The target was the selenium-dependent hydroxylase accessory protein YqeC from Clostridium.

Target sequence: MNLKDLLNLKKGDVISIVGAGGKTTFMYSLAEELRGENKVLVTTTTKIYMPHNKYYDFVAINKNNFNKYNYEKANGVYLYGSHLNEENKIIGLDTELLKAQLPYFDYVLVEADGSKRKSIKGWKDDEPVISKDTHKTIGILSIDALGKKVNTENIHRLCEFESITNSKENEIITEKQLTSLVFHNKGLFKDAIGEKVLFINKVDGKNELILAKRLAANILENNYNYVDKIIIGSLKNKQCQLVT

Starting minibinder: SVPTAAELVELFRGRGRPMIDVLLDVMPDERVIAVLARRLGYDPGNEEMAANLREALRQLREERAAQ

A model of the two together, with the target as the first chain:
Amino acid sequence: MNLKDLLNLKKGDVISIVGAGGKTTFMYSLAEELRGENKVLVTTTTKIYMPHNKYYDFVAINKNNFNKYNYEKANGVYLYGSHLNEENKIIGLDTELLKAQLPYFDYVLVEADGSKRKSIKGWKDDEPVISKDTHKTIGILSIDALGKKVNTENIHRLCEFESITNSKENEIITEKQLTSLVFHNKGLFKDAIGEKVLFINKVDGKNELILAKRLAANILENNYNYVDKIIIGSLKNKQCQLVT
Amino acid sequence: SVPTAAELVELFRGRGRPMIDVLLDVMPDERVIAVLARRLGYDPGNEEMAANLREALRQLREERAAQ
């Protein structure tokens, strides 16, 4: 899988990741591609669970330790947070603190909203938290959302989702509703900065590929220079392809 | 002036090929023509552009079938 090349990453790029259905997997997959030859910051502006230690080479969960690692010259993945809370979650960096760290890294990857591990979400007014220094905003959308019921079991921020998609509880999620999610000003790319990249995830088999191509084509029919790039793929199977 | 079908085929063999392949896989040619005309900056009512796109897509489908 070659996310670096499909994204056309440049050294110094700050990547903010939003949406649901694979944000954390996307972030660590991209970090792994960059890890061998680059100094990569991985962090959040919200909260994330402490990952397994195989996903990072260095960790600082106290801002007093940032200078030690900022001056470290080793390539690898540097996981930063401000502190751990009582639930063993990393509390992320506010955007001012994040800005101060940017000059020390070749790439910066930021998970910018939460999804409570659900594969579908809406957005409140105070989310996402996207750094103004962001070069690319990656919007993650899962193809397995098609055909699921509109309810609290499947969707984080149900009321906001219903408003964005003009849907009601217990309706079935359609291609039209996912297209609305992508283009609505309170939707997937709410507050996005820089290049807008749509990643349609969980394209794990032939049927999902057909559905993902249909969704991408419908998005293209409605896209008037809003979404800059569309990628479809399976982070699980380490396969992706550029659409545009 | 309106590009010829041959010019359009050459254009679509380049950078736009992944997009064209996706569109051709999932929608009828008349919808593909509408998407492509708009992206190239042409009015959907431009009959000459639509005819040239239709012929370009016919050639591209033949190429895909032969591969």

All structures and binding effects here were computed and would need confirming by experiment.

Introducing P to A at position 18 and V to I at position 35 raised the binder's predicted affinity. Both residues at 18 only grazed target L242 and V243, and both at 35 packed against target E221. These similar contacts did not explain the gain or assign it to either substitution. The pair was carried forward as the working design.

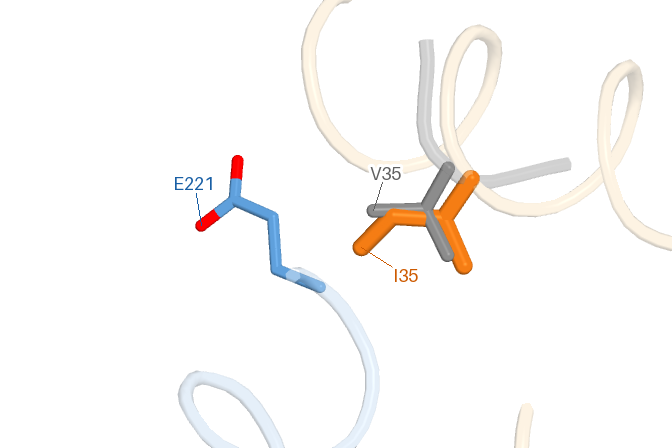
V to I at position 35 beside target E221, with the old side chain gray, the new one orange and the target blue. Throughout, dashed lines are the polar contacts of just the one model drawn; the discussion ignores those that don't recur across predictions.

The mutant with A to Y at position 18 and V to N at position 26 was expected to bind far less avidly than the working design. V26, on the binder's second helix, had packed against target K213 and R214, and the variant could not be placed reliably. A bulky ring at 18 or a polar amide at 26 could have been responsible.

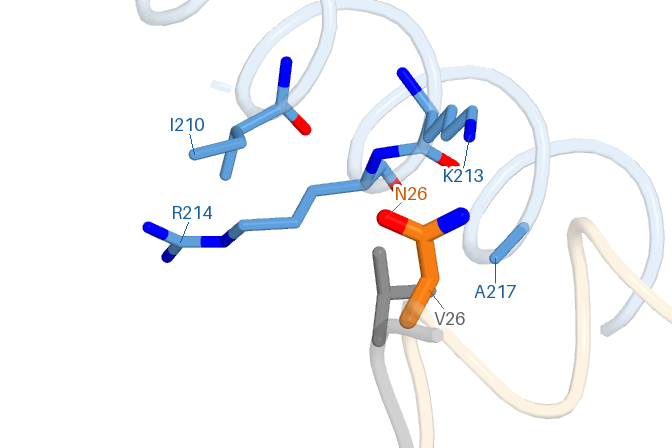
V to N at position 26, overlaid on the earlier pose near target I210, K213, R214 and A217.

Predicted affinity for the variant with M to P at position 19 fell steeply. Binder M19 had packed against target L220 and T244 and made a backbone hydrogen bond with target V243. Proline lacks both methionine's reach and a backbone NH, which may explain why no dependable complex emerged.

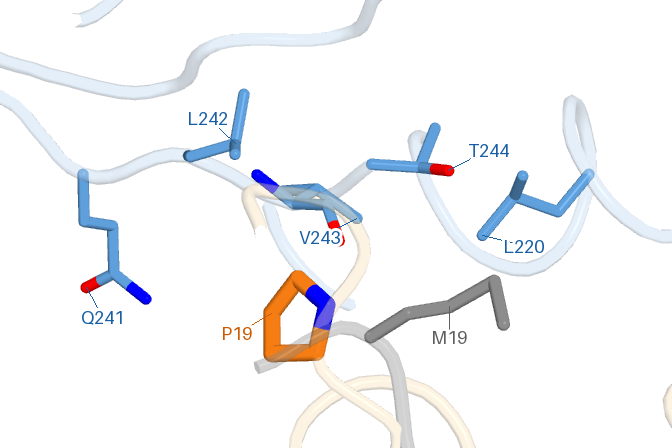
M to P at position 19, overlaid on the earlier pose near target L220, V243 and T244.

On the next prediction, V to A at position 22 made binding much weaker. Binder V22 had rested against target K213 and V243, whereas the variant's placement was uncertain. Removing two methyl groups probably left that space underfilled.

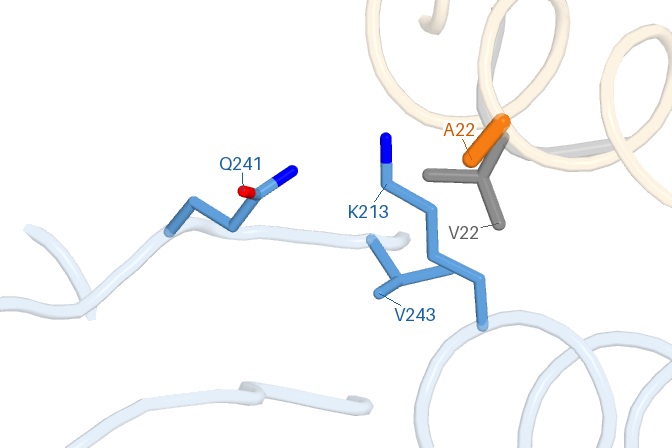
V to A at position 22, overlaid on the earlier pose near target K213, Q241 and V243.

Against the working design, L to M at position 23 with R to F at position 38 was predicted to give a far poorer binder, with no clear binding mode. L23 had packed on target A217 and L220. R38, on the third helix, had hydrogen-bonded to the backbone of target L220, E221 and N223 and lain against Y224. Phenylalanine cannot supply those bonds, although the change at 23 may also have mattered.

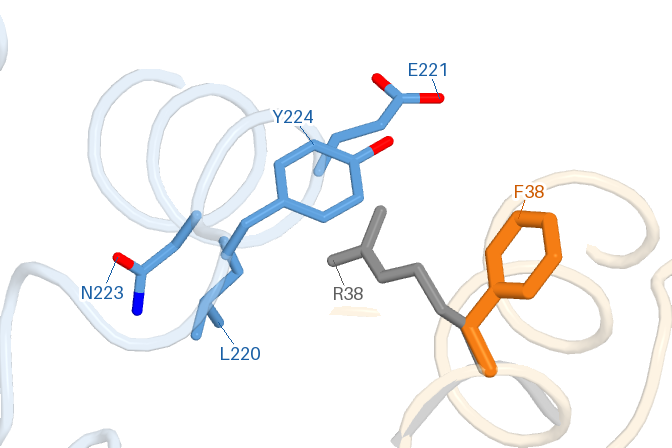
R to F at position 38, overlaid on the earlier pose near target L220, E221, N223 and Y224.

What R to F at position 31 and R to M at position 38 did to modelled binding was weaken it severely, leaving the arrangement unresolved. Binder R31 had formed a salt bridge with target E221. The pair removed that charge along with the hydrogen-bond donors of R38, so their separate costs were unknown.

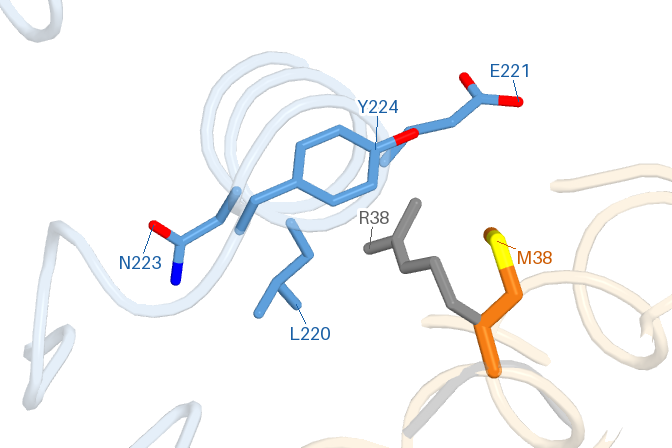
R to M at position 38, overlaid on the earlier pose near target L220, E221, N223 and Y224.

Introducing M to F at position 19 and D to Q at position 25 sharply lowered predicted affinity, and no trustworthy placement was found. Binder D25 had made a salt bridge with target K213, which neutral glutamine cannot reproduce. A rigid ring might also have fitted less well than flexible methionine against target L220 and T244.

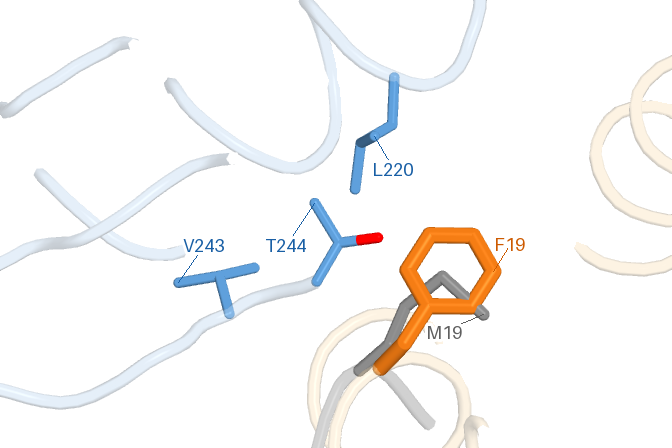
M to F at position 19, with target L220, V243 and T244.

The mutant with F to Y at position 12 was expected to bind more avidly than the working design. Neither residue, on the binder's first helix, kept steady contact with the target, but binder M27 gained packing against target E221. The added hydroxyl may have acted indirectly by adjusting the binder's fold. This variant became the working design.

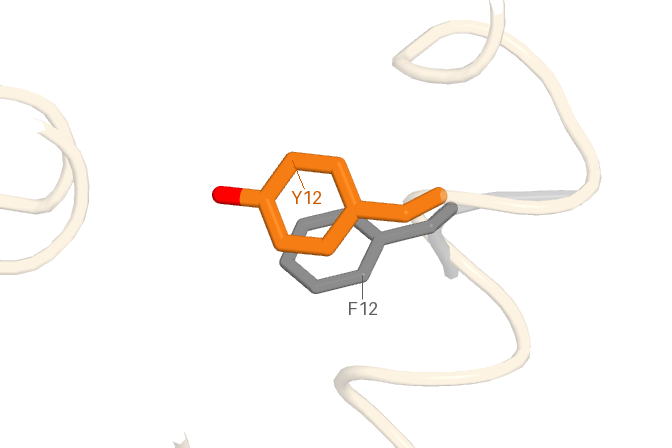
F to Y at position 12, with no target residue near enough to be drawn.

Predicted affinity for the variant with V to K at position 22 and V to Y at position 26 dropped greatly, and its position on the target was indeterminate. Both valines had packed around target K213. Lysine would bring like charges together, and tyrosine might crowd the site, but the effects were not separated.

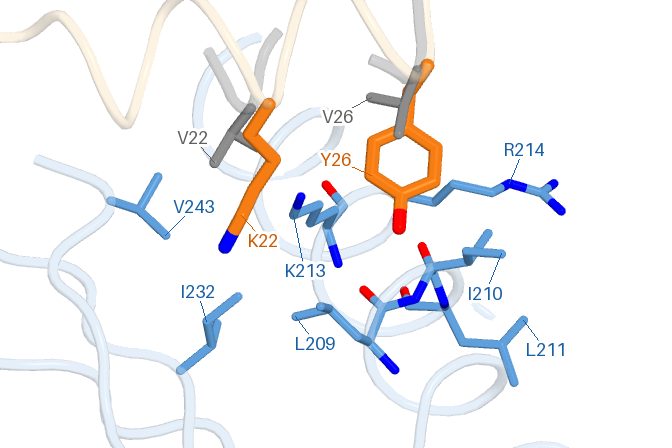
V to K at position 22 and V to Y at position 26, overlaid on the earlier pose near target K213, R214 and V243.

By prediction, V to K at position 26 alone made binding far weaker, with no reliable geometry. A long, positive side chain had replaced compact packing on target K213 and R214, so repulsion and poor fit were both plausible.

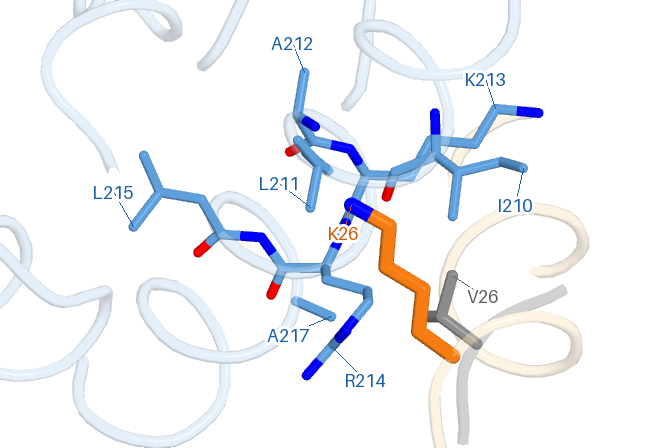
V to K at position 26, overlaid on the earlier pose near target I210, K213, R214 and A217.

Relative to the working design, I to H at position 35 was predicted to leave a much poorer binder. I35 had packed against target E221, and the variant had no well-defined placement. A flat, polar ring apparently could not stand in for a branched hydrocarbon, even beside an acidic residue.

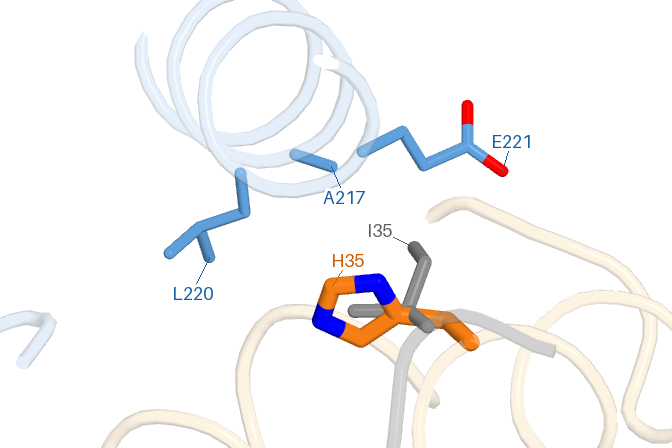
I to H at position 35, with target A217, L220 and E221.

The computed effect of D to Q at position 25 with M to Q at position 27 was to weaken binding greatly, and the complex could not be modelled with confidence. The pair removed the charge facing target K213 and put an amide where M27, in a binder loop, had packed on target A217 and E221. Either loss could have contributed.

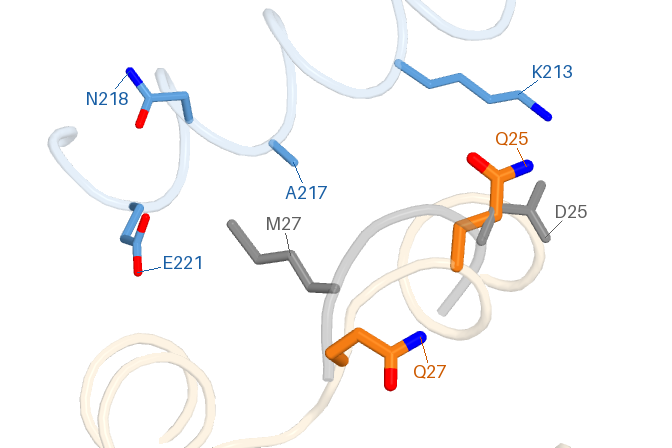
D to Q at position 25 and M to Q at position 27, overlaid on the earlier pose near target K213, A217 and E221.

Introducing E to A at position 10 and I to V at position 35 lowered predicted affinity. Position 10 had no lasting target contact in either form, while V35 still packed on target E221 and also reached L220. The contacts did not account for the decline. It was consistent with a preference for isoleucine at 35, though neither comparison with valine isolated that position.

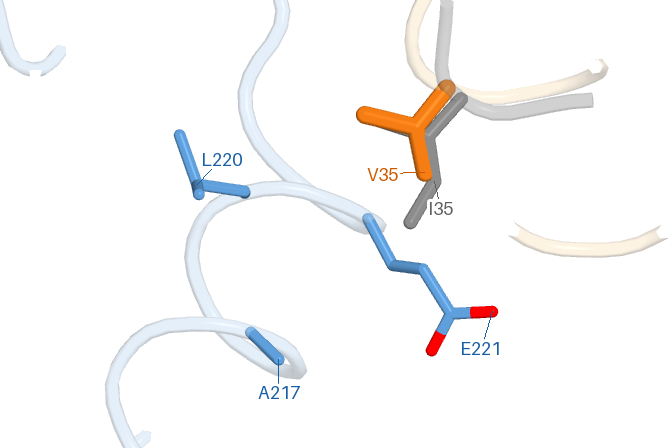
I to V at position 35, with target A217, L220 and E221.

The mutant with V to D at position 26 was expected to bind far less avidly than the working design, and it yielded no convincing complex. Aspartate might have seemed a natural partner for target K213 and R214. Taken with the other replacements at 26, the result suggested that valine's nonpolar packing mattered more than charge pairing.

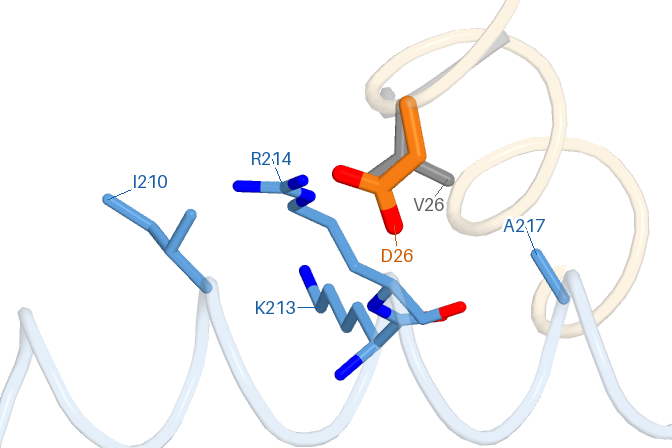
V to D at position 26, overlaid on the earlier pose near target I210, K213, R214 and A217.

Predicted affinity for the variant with M to N at position 27 went down steeply, and its binding mode was unclear. Asparagine is shorter and more polar than methionine and probably could not maintain the packing on target A217 and E221. Glutamine, tried earlier in a pair, was similarly polar.

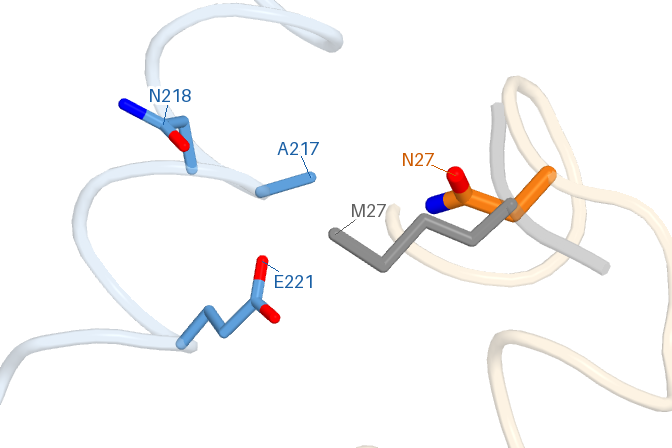
M to N at position 27, with target A217, N218 and E221.

In the model, A to V at position 18 with D to E at position 25 made binding weaker. In the working design A18 had come to pack on target L242, but V18 only brushed Q241, L242 and V243. E25 kept the salt bridge with target K213 and added packing there, while binder M27 lost its packing on target E221. The larger side chains may have shifted the second helix, though neither could be singled out.

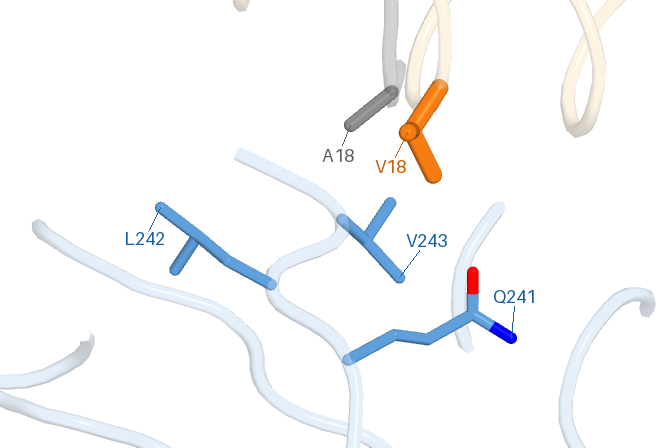
A to V at position 18, with target Q241, L242 and V243.

The best design overall carried F to Y at position 12, P to A at position 18 and V to I at position 35. It was predicted to bind far better than the start, with a confidently modelled interface that also included a hydrogen bond from binder R39 to target T244.

Final sequence: SVPTAAELVELYRGRGRAMIDVLLDVMPDERVIAILARRLGYDPGNEEMAANLREALRQLREERAAQ

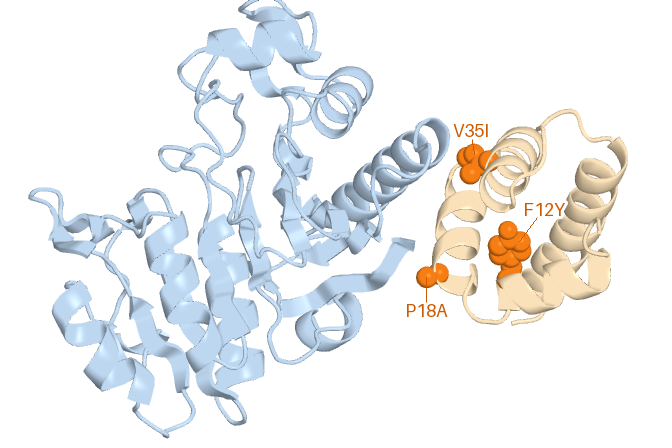
The final complex, with the target pale blue, the binder pale orange and side chains that differ from the start as orange spheres.

The predictions favored nonpolar side chains of well-matched size against the target's K213 to E221 helix and Q241 to T244 strand. These were binder M19, which also supplied a backbone hydrogen bond, V22, V26, M27 and I35, with L23 and a small A18 supported only by paired substitutions. Around them, the favored design kept an acid at 25 for target K213, arginine at 31 for target E221 and arginine at 38 for the backbone at the helix's end, although none was tested alone. Tyrosine was preferred at 12, away from the interface. The predictions argued against proline at 19, shrinking 22, either charge at 26, and polar replacements at 27 or 35.